The binder covers a largely helical face of a Streptomyces DUF6415 family natural product biosynthesis protein. This surface combines a leucine and proline patch, an acidic loop, and a tyrosine flanked by arginines.

Target sequence: MDDESGESALPVDLVTIARTVERVLGRGPGLPERSWVDATTRQLQGQLSLLLLEDLGDTDSAPVRELHRTAYRLLDRHGRPDAGTPPSHAYAYLRRLATVTRAVAALYASGSQ

Starting antibody Fv: VH: QVQLQESGPGLVKPSETLSLTCTVSGFSIGRGDWHWVRQAPGKGLEWLGVINRVGYTDYNTPFTSRLTISVDTSKNQFSLKLSSVTAADTAVYYCARYSAIDDNHWGQGTLVTVSS VL: EIVLTQSPDFQSVTPKEKVTITCRASQSVFNLLHWYQQKPDQSPKLLIKHASTLQSGIPSRFSGSGSGTDFTLTINSLEAEDAATYYCQQIQTYPFTFGQGTKLEIK

Structure prediction before any mutation:
Amino acid sequence: MDDESGESALPVDLVTIARTVERVLGRGPGLPERSWVDATTRQLQGQLSLLLLEDLGDTDSAPVRELHRTAYRLLDRHGRPDAGTPPSHAYAYLRRLATVTRAVAALYASGSQ
Amino acid sequence: QVQLQESGPGLVKPSETLSLTCTVSGFSIGRGDWHWVRQAPGKGLEWLGVINRVGYTDYNTPFTSRLTISVDTSKNQFSLKLSSVTAADTAVYYCARYSAIDDNHWGQGTLVTVSS
Amino acid sequence: EIVLTQSPDFQSVTPKEKVTITCRASQSVFNLLHWYQQKPDQSPKLLIKHASTLQSGIPSRFSGSGSGTDFTLTINSLEAEDAATYYCQQIQTYPFTFGQGTKLEIK
Repeated sequence: MDDESGESALPVDLVTIARTVERVLGRGPGLPERSWVDATTRQLQGQLSLLLLEDLGDTDSAPVRELHRTAYRLLDRHGRPDAGTPPSHAYAYLRRLATVTRAVAALYASGSQ
Repeated sequence: QVQLQESGPGLVKPSETLSLTCTVSGFSIGRGDWHWVRQAPGKGLEWLGVINRVGYTDYNTPFTSRLTISVDTSKNQFSLKLSSVTAADTAVYYCARYSAIDDNHWGQGTLVTVSS
Repeated sequence: EIVLTQSPDFQSVTPKEKVTITCRASQSVFNLLHWYQQKPDQSPKLLIKHASTLQSGIPSRFSGSGSGTDFTLTINSLEAEDAATYYCQQIQTYPFTFGQGTKLEIK
């Protein structure tokens, strides 16, 4: 029922984010199907962008500030994969995106209001 | 509560630079991402761009060569400059903040007319 | 860039009737779609966040549904004050594009 109703319409769904990250980072060796890489990339880009709408606290500490900069650079339209991106590069981008999304989600969870 | 208010000249001559400021109250500007949107008379809404909390910007493609968004943290303000304006840039300009957990906040909008 | 196409562009409706407005995205935006109401000389007012979440202070006659590429805004039992232009907006990725708008008038 949850997949058919509005009851699970939480503003930020940290469970889904964690599950998606685990699917990317917990994979075995081998290059996944390109369609899966592209779809999962778009999903995580949206999830990371959603997290970045929120107040994640001060950026005074260098690690937090660099995490923000890394996240925004990954979402920069100039640096994203496209149809011409080789499959291995597209997958490498997805793994970086998953790693950064996990870190930003942890920051959100620790300071969420 | 968060409030946004646009200010600036309502009339700009063609070929000059349109300049607007958005004053933010109830929220520290360094903790959010700040957007500009416009609407030409009788037309739809058009997203112009954003400046994020670490100073990076993203501009809608038609505006990449003319648009500058900047922040003045000491005044809790962010600004829009649009160079080389024409009559097509006549619009109501809105500043905005989006949020997943809070209401989105939009300014009341300010009309800028580009005319000789 | 993600293009949002609304249908219809314009609709003249009788009070008390049900109104349905659709928004189709050129690629999946998951549930990252908002609906706004805009009356003349006013800023857009957020009605629905994340496809289906009704915002505080918005009458329960408004509802939203859909995910992925196909979204619907529904007004049950239209009231005269609902005459306005309605926009969808995606927040999946920059640019945060809007649909072209749907103008509702009362017969």

All structures and outcomes here are computed predictions, with no affinity measurements behind them. Numbering runs sequentially along each chain. Binder residues are marked VH or VL, and unmarked residues belong to the target. Each round edits the template, the best design so far.

## Round 1: VL T93I

What happens when VL T93I replaces a polar side chain in CDR-L3? Predicted affinity increases, and the variant becomes the template. Threonine hydrogen-bonds to R80, whereas isoleucine rests against it. Arginine has a hydrocarbon stem as well as a charged tip, so a nonpolar neighbour may suit it.

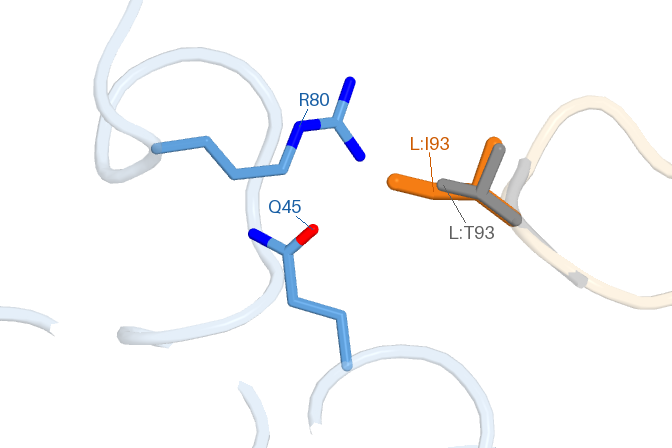
VL T93I beside Q45 and R80, with the old side chain gray, the new one orange and target residues blue. Only one of the repeated predictions is pictured each time, with dashes for its possible hydrogen bonds; the text follows the consensus of the predictions, so the two can differ.

## Round 2: VH R31N

How does VH R31N, in CDR-H1, fare? Predicted binding is much weaker. Arginine lies along D55, G57 and D58 and forms a salt bridge with D55. The variant cannot be placed reliably, but a short, neutral asparagine probably complements this acidic loop poorly.

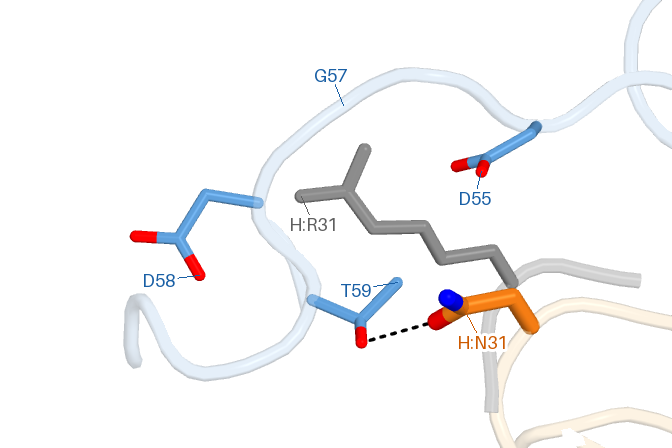
VH R31N with target D55, G57, D58 and T59.

## Round 3: VH N52I

What follows from VH N52I in CDR-H2? The edit is predicted to destabilize the complex greatly. Asparagine sits against Y72, while isoleucine yields no dependable binding geometry. Its branched, nonpolar shape may fit badly, though the original contact alone does not explain so large a loss.

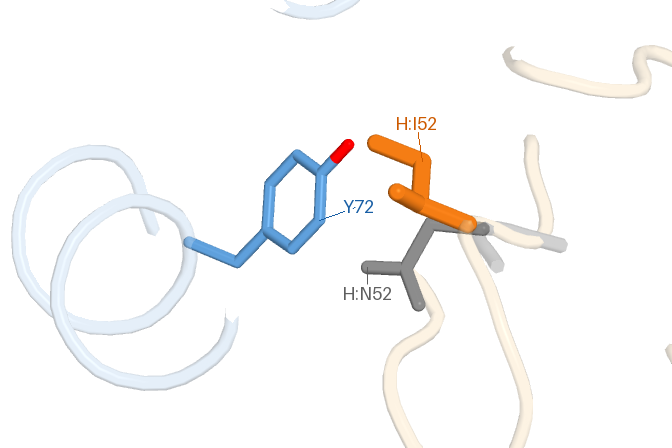
VH N52I next to target Y72.

## Round 4: Combined VH edits

How do VH F27L, VH G30Q, VH R31S and VH R97L act together? They make a far poorer predicted binder, whose placement is uncertain. In the template, VH F27 contacts D55, VH G30 grazes T59, VH R31 pairs with D55, and VH R97 hydrogen-bonds to the L53 backbone. Removing positive charge near the acidic loop is a plausible cause, echoing round 2, but no single edit can be blamed.

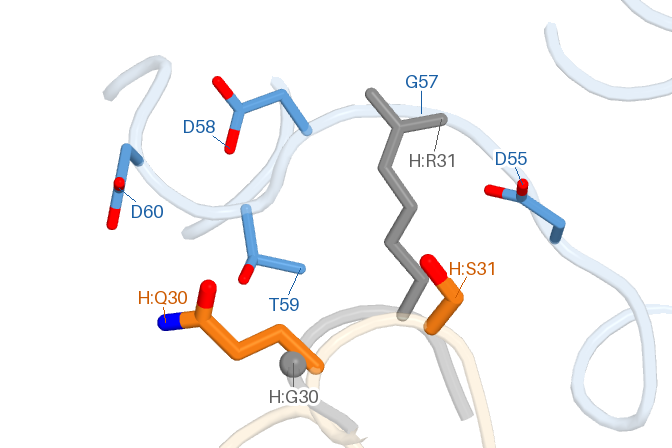
VH R31S and VH G30Q, laid onto the template's pose, near target D55, G57, D58, T59 and D60.

## Round 5: VH R53H

What does VH R53H do in CDR-H2? Predicted affinity decreases sharply. Arginine hydrogen-bonds to Y72 and the backbones of L52 and E54, while leaning on T59 and H68. No trustworthy arrangement emerges for histidine, which is probably too short to span these partners.

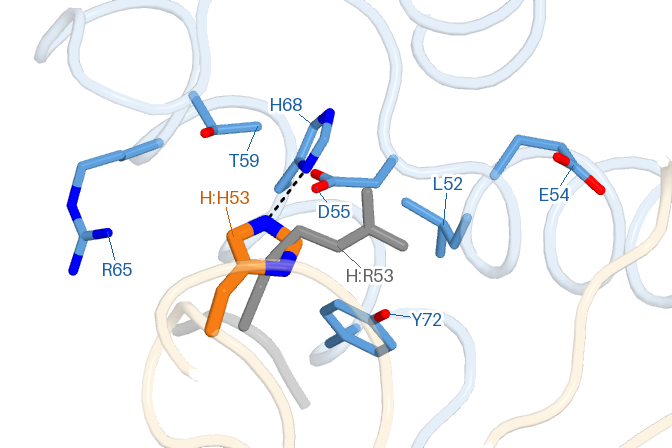
VH R53H among target L52, E54, T59, H68 and Y72.

## Round 6: VH A100Q

How does the complex respond to VH A100Q in CDR-H3? The variant is expected to be a much weaker binder. Alanine touches L50 and bonds to E54 through its own backbone. Glutamine keeps both interactions and adds packing against P11 and E54, while VH V54 reaches H68. These gains do not explain the result; crowding or burial of a polar amide might.

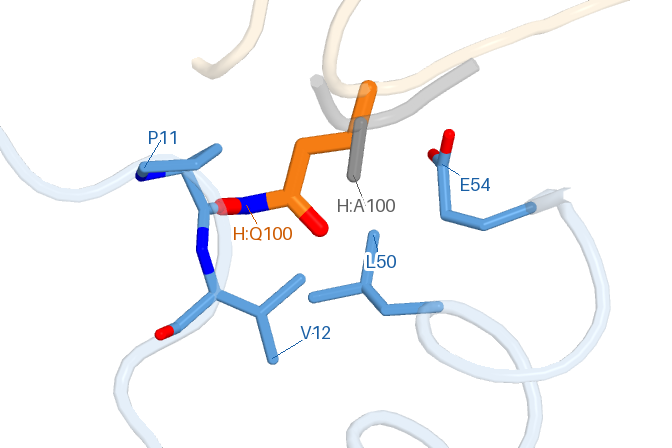
VH A100Q with target P11, V12, L50 and E54.

## Round 7: VH D33Y

What is the effect of VH D33Y in CDR-H1? Predicted binding is far weaker. Aspartate both touches and hydrogen-bonds to Y72. The variant's position is unresolved, but a bulky ring plausibly cannot fit where the short carboxylate meets the target tyrosine.

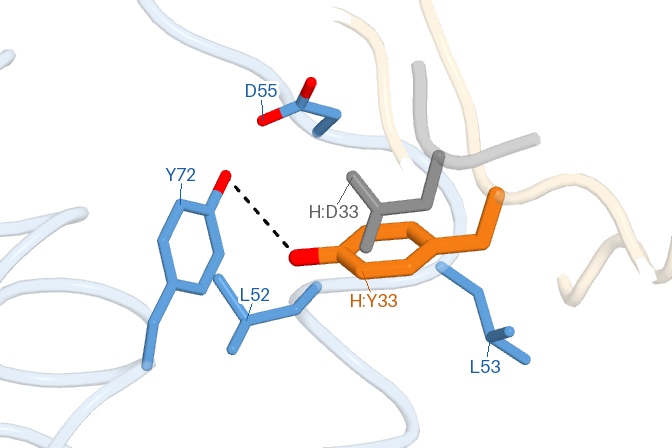
VH D33Y near target L52, L53, D55 and Y72.

## Round 8: VH I101W

Where does VH I101W, in CDR-H3, leave the design? It is a much poorer predicted binder. Isoleucine contacts E54 and Y108. Tryptophan keeps E54 but exchanges Y108 for L10 and P11, and VH F27 loses contact with D55. That separate loss suggests the large ring shifts how the binder sits.

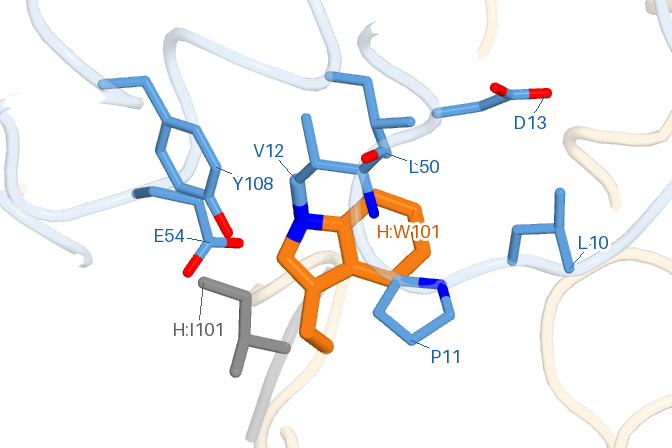
VH I101W with target L10, P11, E54 and Y108.

## Round 9: VH R53F

How does VH R53F compare with the template? Predicted affinity decreases. Phenylalanine retains the packing against T59 and H68, and its backbone bonds to R65, but the hydrogen bonds to L52, E54 and Y72 disappear. Neighbours adjust: VH N52 gains a bond to Y72 and VH Y56 to D76, while some packing on G57, R69 and Y72 is lost. Taken with histidine, this suggests a ring cannot replace a long, charged hydrogen-bond donor.

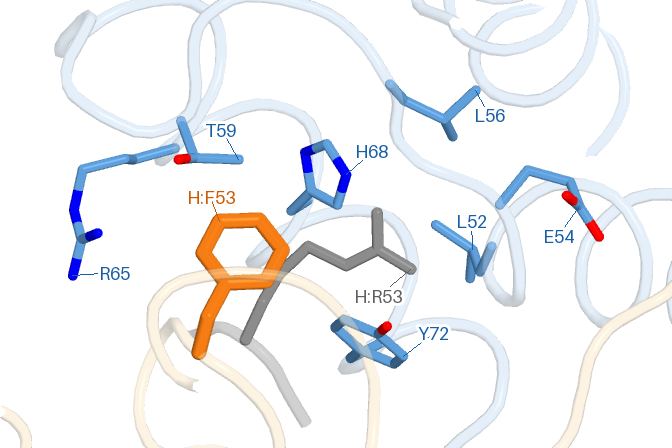
VH R53F among target L52, E54, T59, R65, H68 and Y72.

## Round 10: Edits in both chains

What comes of combining VH Y56R, VH Y98F, VL L32Y and VL I93T? The set is predicted to destabilize the complex severely. VH Y56R trades packing on R69 and Y72 and a hydrogen bond to R73 for a salt bridge with D76. VH F98 only brushes L53, where tyrosine packs, and VH R97 loses its bond to that residue's backbone. VL Y32 keeps leucine's contacts with G46 and L50, while VL T93 restores the R80 hydrogen bond, undoing round 1. Lost aromatic packing may matter, but the effects cannot be separated.

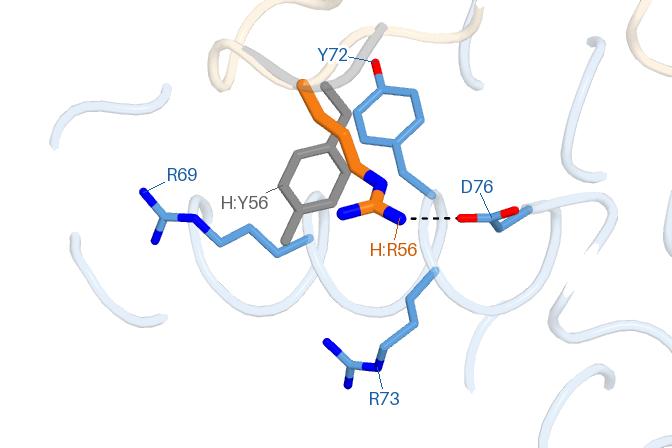
VH Y56R with target R69, Y72, R73 and D76.

## Round 11: VH G32A

What does adding a methyl group through VH G32A do? Predicted binding is stronger, and the edit joins the template. Neither residue makes a lasting target contact. Elsewhere, VH V54 gains T59, while VH F27 loses D55 and VH R97 loses its bond to L53. The contacts offer no clear explanation, although alanine may steady CDR-H1 by limiting backbone freedom.

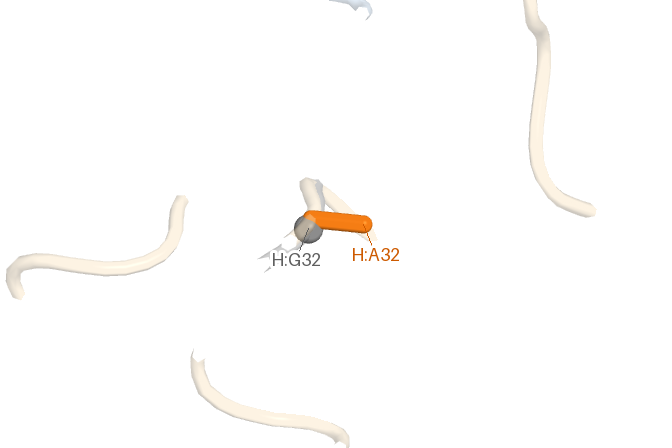
VH G32A, with no target residue close enough to draw.

## Round 12: VL I93W

How does tryptophan fare in VL I93W? The variant is expected to be a weaker binder. Isoleucine rests against Q45 and R80. Tryptophan leaves Q45, spreads across S49, Y72, L75 and R80, and hydrogen-bonds to the L75 backbone. VH V54 also meets H68, and the VL Q92 backbone bonds to S49. Accommodating the ring may cost more than this broader contact returns.

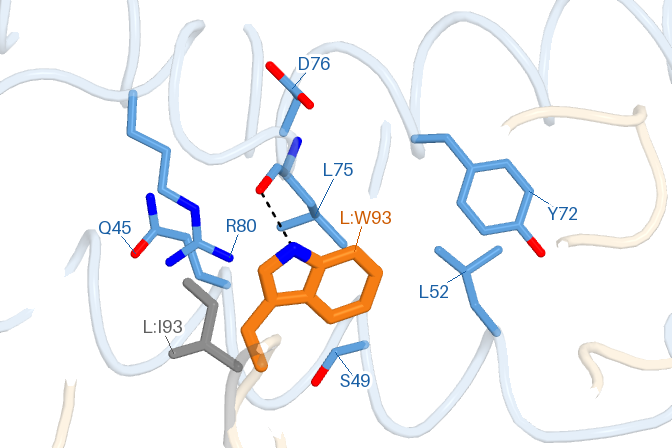
VL I93W among target Q45, S49, Y72, L75 and R80.

## Round 13: Edits in CDR-H2, L2 and L3

What results from VH R53K, VL T53I, VL I93V and VL Y94L together? The set is predicted to stabilize the complex, and all four edits enter the template. Lysine preserves arginine's bonds to the L52 and E54 backbones, adds one to H68 and still engages Y72, although both it and VH V54 lose T59. The VL positions make only glancing contacts: VL I53 with A9 through P11, VL V93 with R80, and VL L94 with R77 and R80. Of their predecessors, only VL I93 packs firmly. Lysine fits the apparent need for a long cationic donor, but its contribution is not isolated.

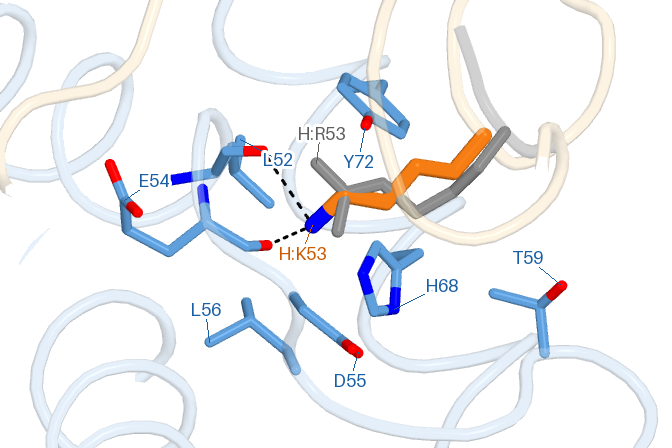
VH R53K with target L52, E54, T59, H68 and Y72.

## Round 14: VH A100F

What happens with VH A100F? Predicted affinity decreases. Phenylalanine keeps alanine's contacts with P11 and L50 and its backbone bond to E54, and also reaches V12. VH I101 gains E54, but VL H50 loses P11. Since polar glutamine and nonpolar phenylalanine both fall short of alanine, size is the likely shared problem.

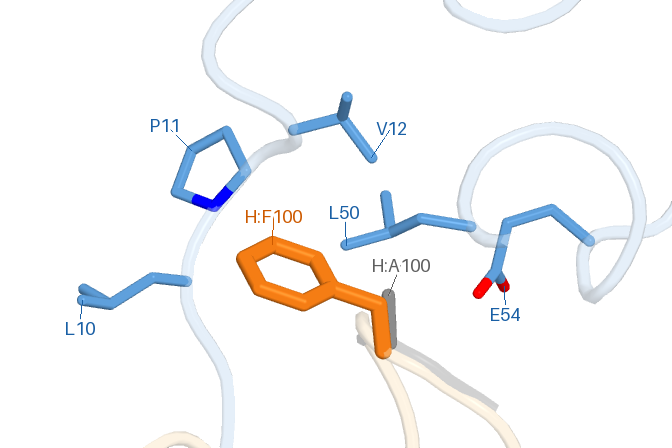
VH A100F near target P11, V12, L50 and E54.

## Round 15: VL I53N

How does VL I53N, in CDR-L2, affect the design? Predicted binding is essentially unchanged, and the template keeps isoleucine. That side chain only skims A9, L10 and P11, and asparagine makes no persistent contact, so this peripheral position seems to contribute little.

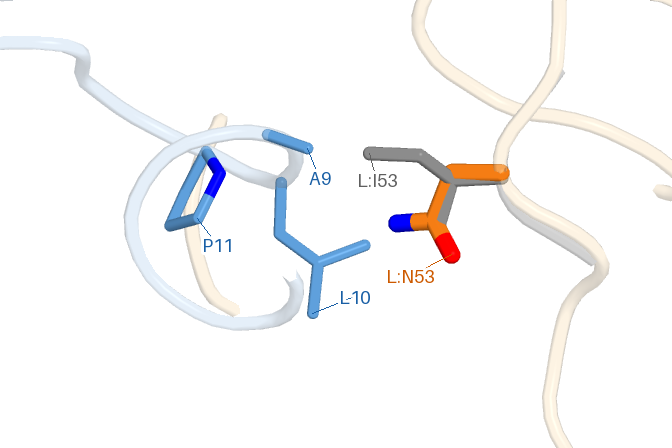
VL I53N beside target A9, L10 and P11.

## Round 16: Edits in CDR-H3 and VL

What do VH R97N, VL L32R, VL I53E and VL P95S do jointly? They give a poorer predicted binder. VH N97 lacks the bond to the L53 backbone that arginine makes in this template. VL R32 keeps G46, adds Q47 and forms a salt bridge with E7, but both it and VL H50 lose L50. VL E53 remains marginal, VL S95 replaces packing on R77 with a hydrogen bond, and VH I101 gains E54. The losses at L50 and L53 may outweigh the new contacts, though no edit is tested alone.

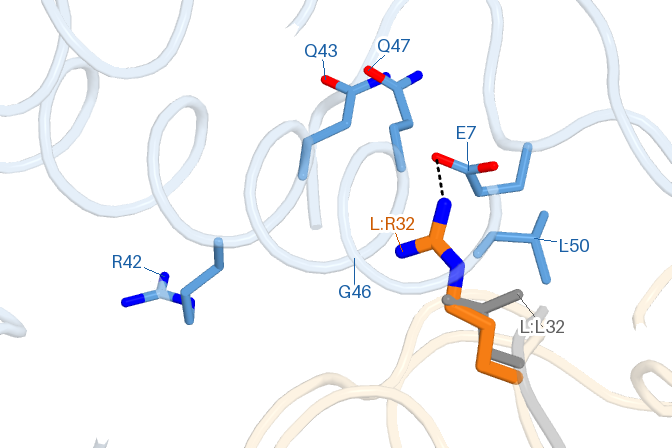
VL L32R with target E7, G46, Q47 and L50.

## The resulting design

The best design is the round 13 template, expected to be a much stronger binder than the start. It carries VH G32A, VH R53K, VL T53I, VL T93V (by way of isoleucine) and VL Y94L.

Final sequence: VH: QVQLQESGPGLVKPSETLSLTCTVSGFSIGRADWHWVRQAPGKGLEWLGVINKVGYTDYNTPFTSRLTISVDTSKNQFSLKLSSVTAADTAVYYCARYSAIDDNHWGQGTLVTVSS VL: EIVLTQSPDFQSVTPKEKVTITCRASQSVFNLLHWYQQKPDQSPKLLIKHASILQSGIPSRFSGSGSGTDFTLTINSLEAEDAATYYCQQIQVLPFTFGQGTKLEIK

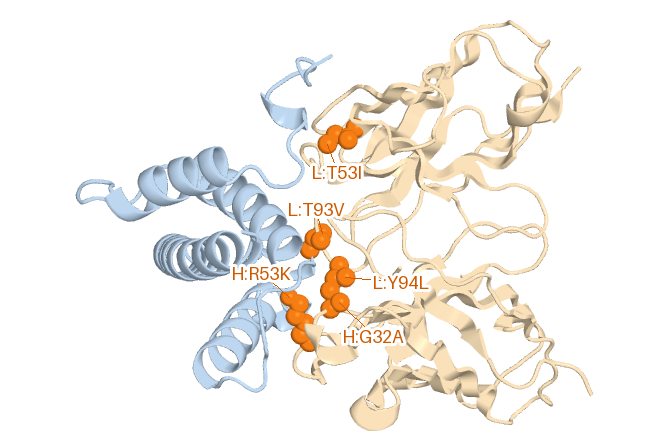
The final complex, with the target pale blue, the binder pale orange and side chains that differ from the start as orange spheres.

The predictions favor long, positively charged side chains at the acidic loop: VH R31 against D55, and lysine or arginine at VH 53 to reach the L52 and E54 backbones. Around Y72 they favor the compact, polar VH D33 and VH N52. Near P11 and L50 they prefer a small VH A100 and an aliphatic VH I101. Alanine suits VH 32, and a modest branched hydrophobe suits VL 93. Keeping VH Y56, VH R97, VH Y98 and VL L32 also looks sensible, though that evidence comes only from combined edits.

They disfavor removing the positive charges facing the acidic loop, placing rings at VH 33 or VH 53, enlarging VH 100, and putting tryptophan at VH 101 or VL 93, even when the larger side chain touches more of the target.